# Shaping a nanobody against YoeB

Our target is a putative mRNA interferase, YoeB, from Bacteroidota. The site we are looking at combines a largely hydrophobic patch of beta sheet, a neighboring helix with acidic side chains, and flanking loops.

The target sequence is: MIFEIDYTFEALEDIEKLKNTGNKVVLKKLFSLIQELKHHPETGTGKPERLKHYQQNTWSRRIDKKNRLVYLIDGTKIVVTILGAYGHYGDK

The binder is a nanobody of 122 residues, and it starts as: QLQLVESGGGLVQAGGSLRLSCTASGFTFAAGWFRQGPGKEREFVASISRSGILTYYADSVKGRFTISRDNAKNTLYLQMNSLKSEDTAVYYCATARRRRFVIINEEDYDYWGKGTRVTVSS

Backbone model:
């Protein structure tokens, strides 16, 4: 099963912030995580964690010490939506 | 200087419905509704992310209230159905300056409206 990856506007802004840091290791990790989400959104690297306080099926993974990848899994439509990639859970 | 104005409060019979609106004077991030009943501390009702994709509800209103937003109009909504006497309160909208995801803790909100009164009669 291969999930389609969608991005919110906020997620795209976060990715641009990461690109502007010039940190190639962080970017490589980010893209590696996104590749994993296509195939196994609930398991893998970056310590996948369900964020239970959200009503929606929302998960996080560690990009590095400062940054988390936050995403929504829709198992019915087979879509993962990236909600944020900068800071902790949308914090700036 | 961001301003929030609530509207839509009033008197309603138990079992009835009301829709509250909160219009912001500018762009907003995460937003929510709080309420303060007579003689009670202000309590969390519901929160919505900047994008509108994520929502969270207090257990006491889950299934009866729906939070939504129209970012083009800078407006936050609270649809309240199946109202009960314990829903009687002043309802406040609030928004964060920078945080984009749902916020439950009142101290994490930066801007507050003056409130709109909801009275549920039997």
């Amino acid at each position: 099963m291969i999930f389609e990856i969608d991005y919110t506007f906020e997620a795209l802004e976060d990715i641009e912030k990461l690109k502007n840091t010039g940190n190639k290791v962080v970017l490589k990790k980010l893209f590696s995580l996104i590749q994993e989400l296509k195939h196994h959104p609930e398991t893998g690297t970056g310590k996948p964690e369900r964020l239970k306080h959200y009503q929606q099926n929302t998960w996080s993974r560690r990009i590095d010490k400062k940054n988390r990848l936050v995403y929504l899994i829709d198992g019915t439509k087979i879509v993962v939506t990236i909600l944020g990639a900068y800071g902790h859970y949308g914090d700036k | 200087q961001l301003q929030l104005v609530e509207s839509g409060g009033g008197l309603v019979q138990a079992g009835g419905s009301l829709r509250l609106s909160c219009t912001a004077s500018g762009f907003t991030f995460a937003a929510g509704w709080f309420r303060q009943g007579p003689g009670k501390e202000r309590e969390f009702v519901a929160s919505i992310s900047r994008s509108g994709i994520l929502t969270y509800y207090a257990d006491s209103v889950k299934g009866r209230f729906t939070i939504s937003r129209d970012n083009a109009k800078n407006t936050l909504y609270l649809q309240m159905n199946s109202l009960k006497s314990e829903d009687t309160a002043v309802y406040y909208c609030a928004t964060a300056r920078r945080r984009r995801f749902v916020i439950i803790n009142e101290e994490d909100y930066d801007y507050w409206g003056k409130g709109t009164r909801v009275t549920v009669s039997s």

Numbering runs sequentially along each chain, rather than following an antibody scheme. Nothing here is measured in a lab: every structure and every effect is a computed prediction.

At the start, the binder's CDR2 loop lies against the sheet and the loop around target Gln55, while CDR3 reaches both sheet and helix. We compare each variant with the best design so far, which we call the reference.

## Arg100Ile

We begin in CDR3 with Arg100Ile, and predicted binding is essentially unchanged. The arginine forms a salt bridge with target Asp14, rests against target Glu10 and hydrogen-bonds to its backbone. Isoleucine keeps the packing but loses those polar links, while it and binder Phe101 gain backbone hydrogen bonds to target Lys92. The trade appears to be even, and we keep arginine.

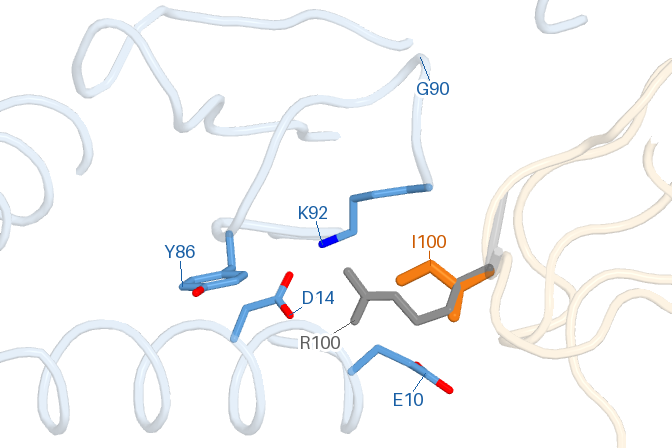
Arg100Ile near target Glu10, Asp14 and Lys92, with the old side chain in gray, the new one in orange and target residues in blue. Each close-up shows one of several predicted models, with close polar atoms joined by dashes; the text follows the consensus of the predictions, so the two can differ.

## Arg100Pro

Arg100Pro ranks worse. The arginine's contacts with target Glu10 and Asp14 give way to an uncertain docking position. Since isoleucine is tolerated, lost charge is an unlikely explanation; proline's constrained backbone and missing amide hydrogen are better suspects.

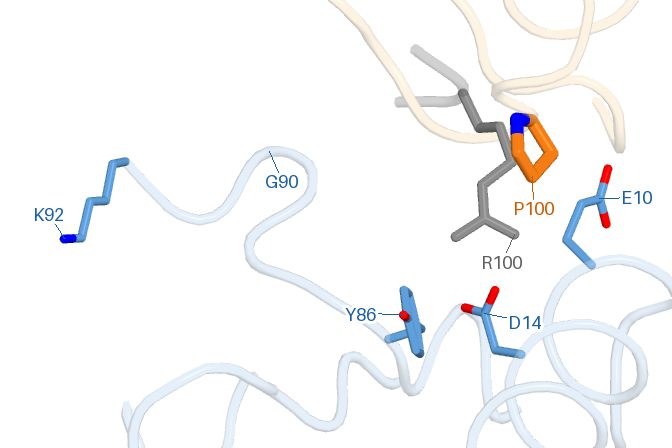
Arg100Pro, with target Glu10, Asp14 and Lys92.

## Leu54Phe

Over in CDR2, Leu54Phe reduces predicted binding. The leucine nestles among target Tyr54, Gln56 and Leu83, whereas the phenylalanine variant cannot be placed reliably. Both side chains are hydrophobic, so the ring may simply be too bulky.

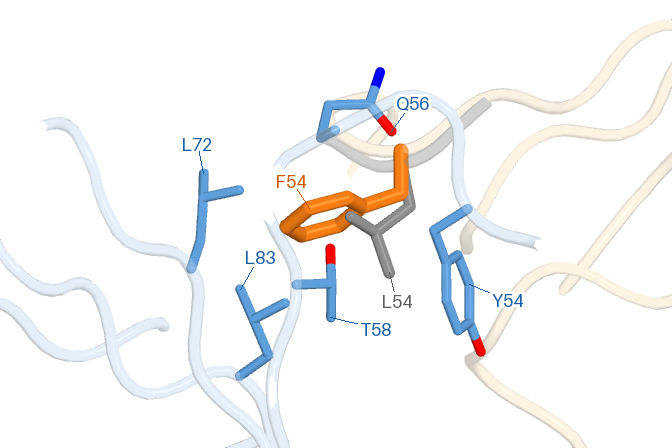
Leu54Phe laid onto the reference pose, beside target Tyr54, Gln56 and Leu83.

## Leu54Ile

The calculation disfavors Leu54Ile as well. Leucine's fit against target Tyr54, Gln56 and Leu83 is replaced by no dependable arrangement. Isoleucine has the same volume but branches closer to the backbone, which suggests that shape matters here too.

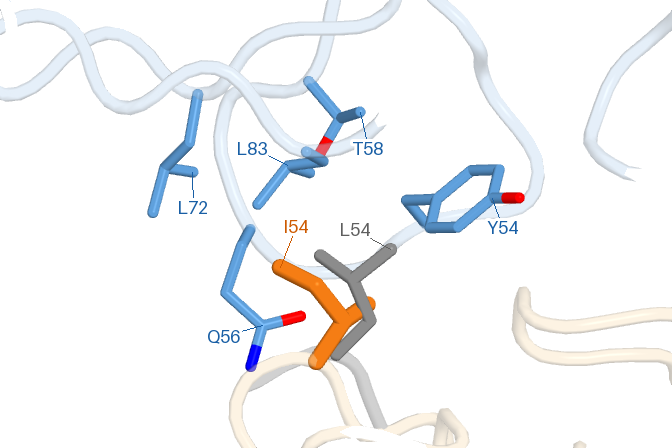
Leu54Ile among target Tyr54, Gln56 and Leu83.

## Ile53Val

Next door, Ile53Val ranks far better and becomes the reference. Valine is one carbon smaller, yet it keeps both the packing against target Leu83 and the backbone hydrogen bond to target Gln56.

The differences lie around it. Binder Ser51 now touches target Thr8, binder Tyr56 moves from target His53 to Gln55, and binder Tyr57 gains a backbone hydrogen bond to that glutamine. Meanwhile, binder Thr55 gives up some hydrogen bonding to target Gln55 and Gln56. Perhaps the smaller side chain lets the whole segment settle more comfortably.

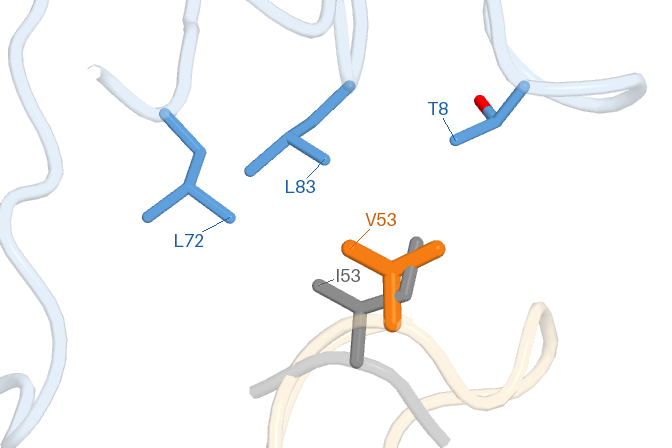
Ile53Val beside target Thr8, Leu72 and Leu83.

## Arg100Tyr

With valine carried forward, Arg100Tyr gives weaker predicted binding. In this reference, arginine lies against target Glu10 and Tyr89 and pairs with Asp14; tyrosine retains only the Glu10 contact. Binder Arg99 and Phe101 pick up target Lys92, and a hydrogen bond to target Gln56 passes from binder Val53 to Thr55. Those gains apparently fall short, although the isoleucine result warns us against blaming the salt bridge alone.

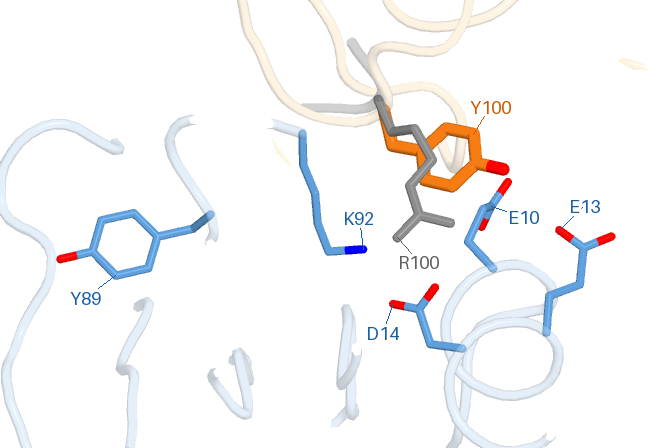
Arg100Tyr, with target Glu10, Asp14, Tyr89 and Lys92.

## Tyr56Phe

Tyr56Phe, at the edge of CDR2, is strongly disfavored by the calculation. The tyrosine leans on target Gln55, and without its hydroxyl the complex becomes poorly defined. We see no steady hydrogen bond from that hydroxyl, so the contacts do not explain the loss.

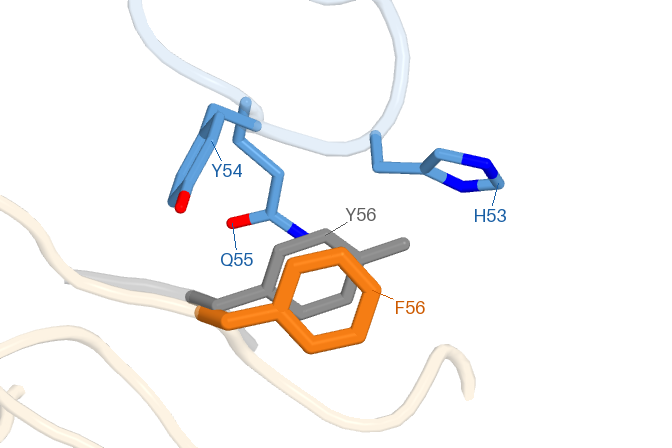
Tyr56Phe alongside target His53, Tyr54 and Gln55.

## Leu54Phe with binder Val53

On the current reference, Leu54Phe ranks far worse. Leucine still sits against target Tyr54, Gln56 and Leu83, and phenylalanine again leaves the docking unresolved. Trimming the neighboring residue does not seem to make room for a ring.

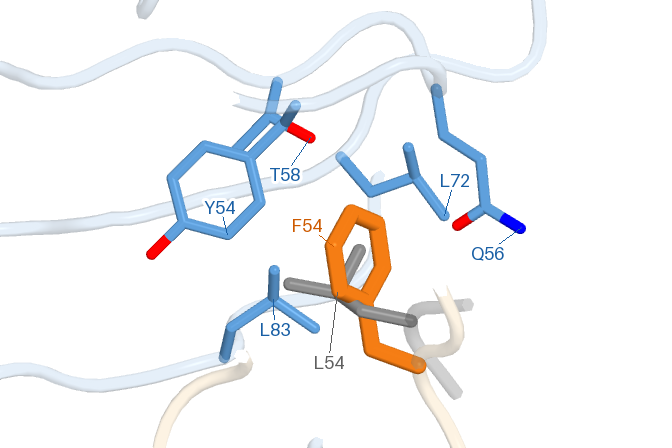
Leu54Phe, with target Tyr54, Gln56, Thr58, Leu72 and Leu83.

## Ile104Val

Back in CDR3, Ile104Val leaves predicted binding about the same. Neither side chain makes lasting contact with the target, so this small trim plausibly goes unnoticed. The reference keeps isoleucine.

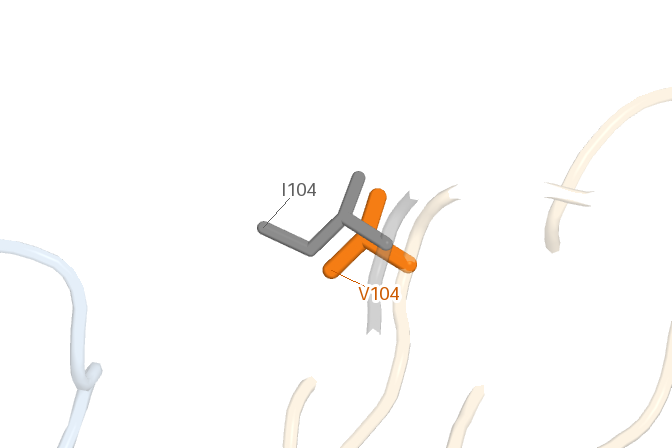
Ile104Val, with no target residue near enough to be drawn.

## Val53Gln

Val53Gln is predicted to destabilize the complex greatly. Valine provides packing against target Leu83 and a backbone hydrogen bond to target Gln56; with glutamine, no convincing placement emerges. A longer, polar side chain probably suits this hydrophobic patch poorly, since burying an amide without partners is costly.

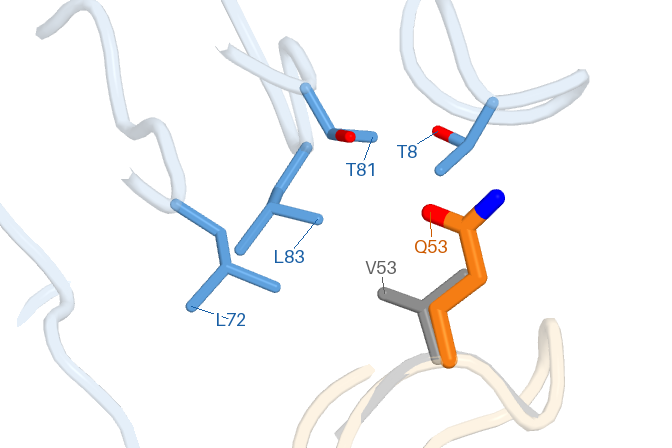
Val53Gln overlaid on the reference pose, near target Thr8, Leu72, Thr81 and Leu83.

## Arg99His

Arg99His ranks about level with the reference. Neither arginine nor histidine engages the target consistently from this CDR3 position, which may be why the swap matters so little. Arginine stays.

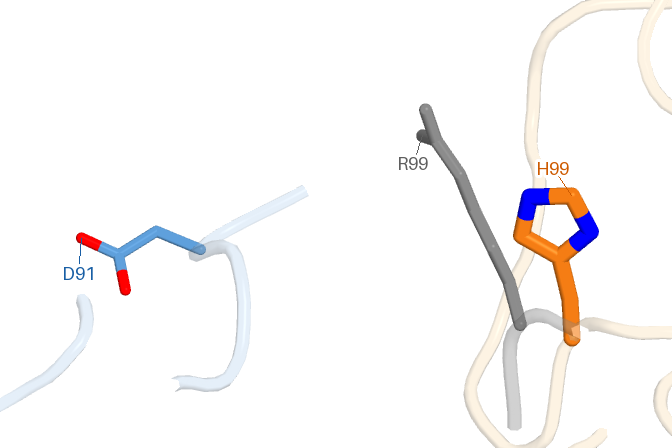
Arg99His, shown with target Asp91.

## Ile103Pro

Predicted binding improves with Ile103Pro, and we carry it forward. Neither residue holds a steady contact with the target. Elsewhere, binder Arg50 exchanges its salt bridge to target Glu10 for a backbone hydrogen bond, which hardly explains the gain. Proline restricts the backbone, so one possibility is that it holds CDR3 in a useful shape.

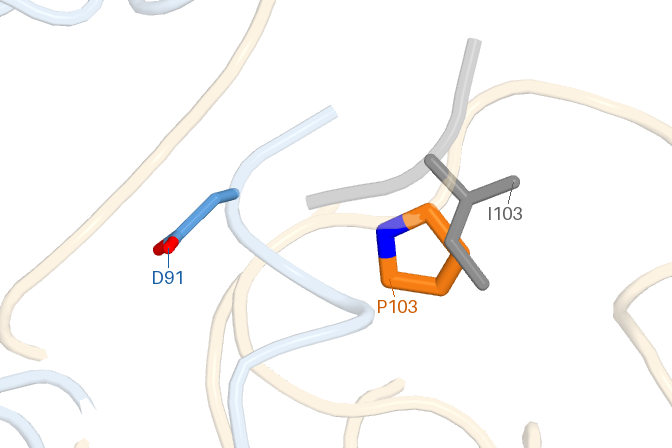
Ile103Pro, shown with target Asp91.

## Arg100Tyr with binder Pro103

We return to Arg100Tyr, which this time is favored by the calculation and becomes the reference. Notice what it replaces: with proline present, the arginine only grazes target Tyr89, Gly90 and Asp91. Tyrosine settles against Gly90 and Asp91, where glycine's lack of a side chain may let a ring come close.

Binder Arg99 also gains packing against target Tyr89 and a hydrogen bond to the backbone of target Tyr86. In CDR2, a hydrogen bond to target Gln56 again shifts from binder Val53 to Thr55. The same mutation thus gives opposite outcomes, plausibly because proline changes how CDR3 meets the target.

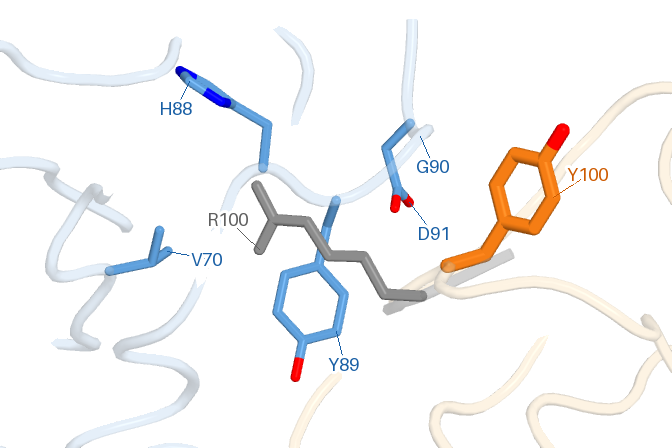
Arg100Tyr beside target Tyr89, Gly90 and Asp91.

## Ile104Trp

Ile104Trp sharply reduces predicted binding. The isoleucine still has no regular partner on the target, yet tryptophan leaves the binder without a reliable position. Lost contacts offer no explanation. Given that valine is tolerated earlier, the large ring may disturb the fold of CDR3.

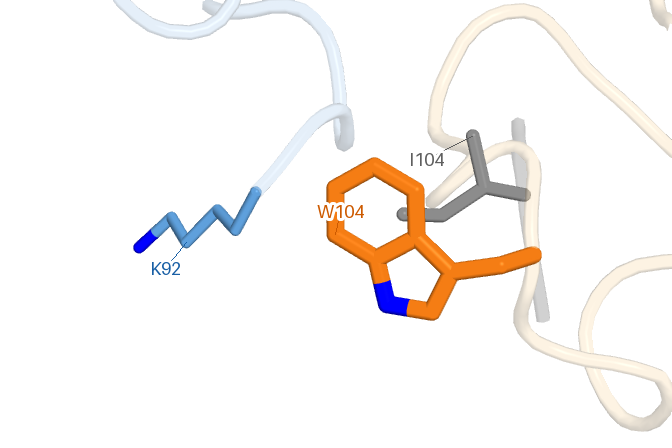
Ile104Trp laid onto the reference pose, with target Lys92.

## Leu54Phe with binder Val53, Tyr100 and Pro103

In this setting, Leu54Phe again ranks far worse. Leucine's packing against target Tyr54, Gln56 and Leu83 gives way to an ill-defined complex. Unlike the preference at binder position 100, this one persists through every background we try.

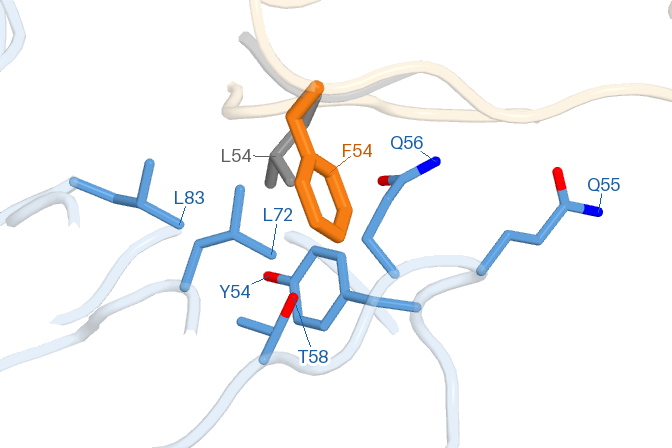
Leu54Phe superimposed on the reference pose, among target Tyr54, Gln56 and Leu83.

## Arg99Leu

Predicted binding is much weaker with Arg99Leu. By now, the arginine forms a salt bridge with target Asp14, packs against and hydrogen-bonds to target Tyr89, and bonds to the backbones of target Tyr86 and Gly90. It does so despite the like charge of target Lys17 nearby.

Leucine has neither charge nor side-chain donors, and its variant finds no clear docking position. The earlier tolerance of histidine suggests that this arginine becomes important only once it is drawn into the interface.

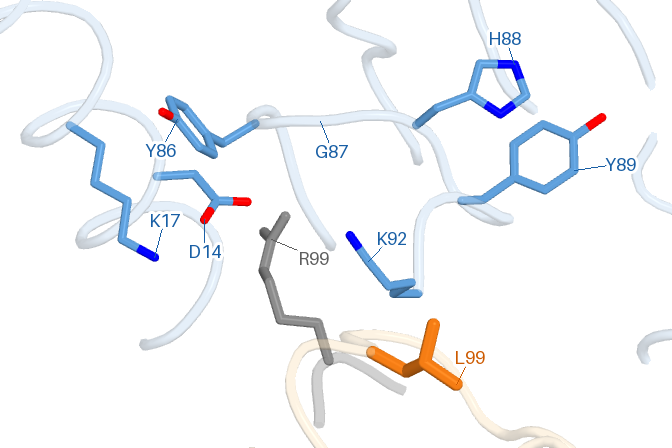
Arg99Leu, with target Asp14, Lys17, Tyr86 and Tyr89.

## Leu54Gln

The calculation strongly disfavors Leu54Gln. Where leucine fits against target Tyr54, Gln56 and Leu83, glutamine yields no trustworthy arrangement. Taken with phenylalanine and isoleucine, this suggests that the spot needs both leucine's shape and its nonpolar surface.

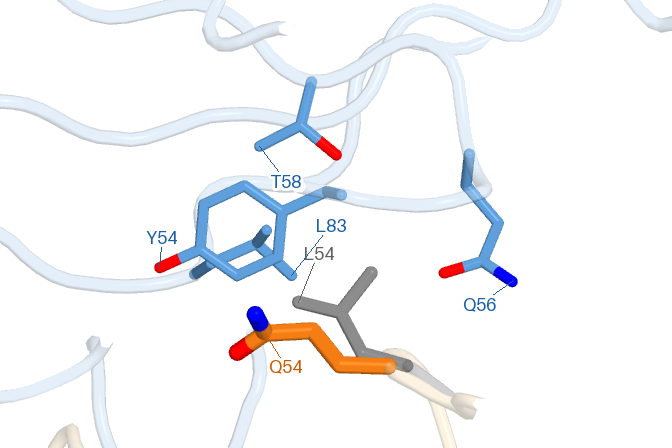
Leu54Gln placed on the reference pose, near target Tyr54, Gln56, Thr58 and Leu83.

## Phe101Met

Phe101Met, in CDR3, ranks far worse. The phenylalanine touches target Tyr54, Val70, Leu83, Tyr89 and Asp91, with a backbone hydrogen bond to that aspartate. Methionine keeps target Val70, Leu83 and Tyr89 but loses Tyr54 and Asp91. A slim, flexible chain apparently cannot span the surface that the broad ring covers.

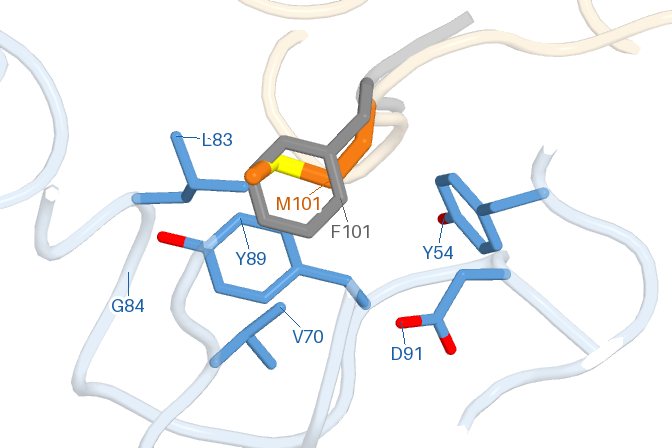
Phe101Met among target Tyr54, Val70, Leu83, Tyr89 and Asp91.

## Ile53Val + Arg100Tyr + Ile103Pro

Our best design overall carries Ile53Val + Arg100Tyr + Ile103Pro. It ranks far better than the start, and its interface is predicted with confidence.

Its sequence is: QLQLVESGGGLVQAGGSLRLSCTASGFTFAAGWFRQGPGKEREFVASISRSGVLTYYADSVKGRFTISRDNAKNTLYLQMNSLKSEDTAVYYCATARRRYFVPINEEDYDYWGKGTRVTVSS

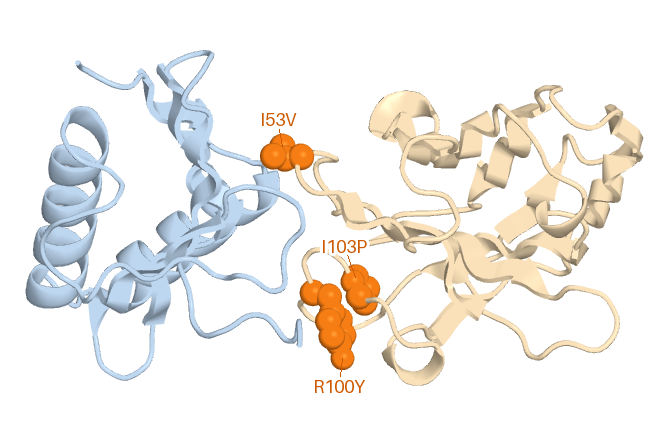
The whole final complex, with the target in pale blue, the binder in pale orange and the side chains of Ile53Val + Arg100Tyr + Ile103Pro as orange spheres.

So what does this target want from a binder? The predictions favor a closely fitted hydrophobic center around target Leu83, supplied by a small valine at binder position 53, leucine at 54 and an aromatic phenylalanine at 101. Beside it, they favor tyrosine at binder position 56, while binder Thr55 and Tyr57 hydrogen-bond to target Gln56 and Gln55. The acidic helix is met by polar and positive side chains, from binder Arg50, Ser51 and Arg99. In CDR3, they favor proline at 103 and, only in its company, tyrosine at 100, with arginine kept at 99.

On the binder, the predictions advise against glutamine at 53 or 54, a ring or altered branching at 54, and removing the hydroxyl at 56. In CDR3, they disfavor leucine at 99, proline at 100, methionine at 101 and a bulky tryptophan at 104.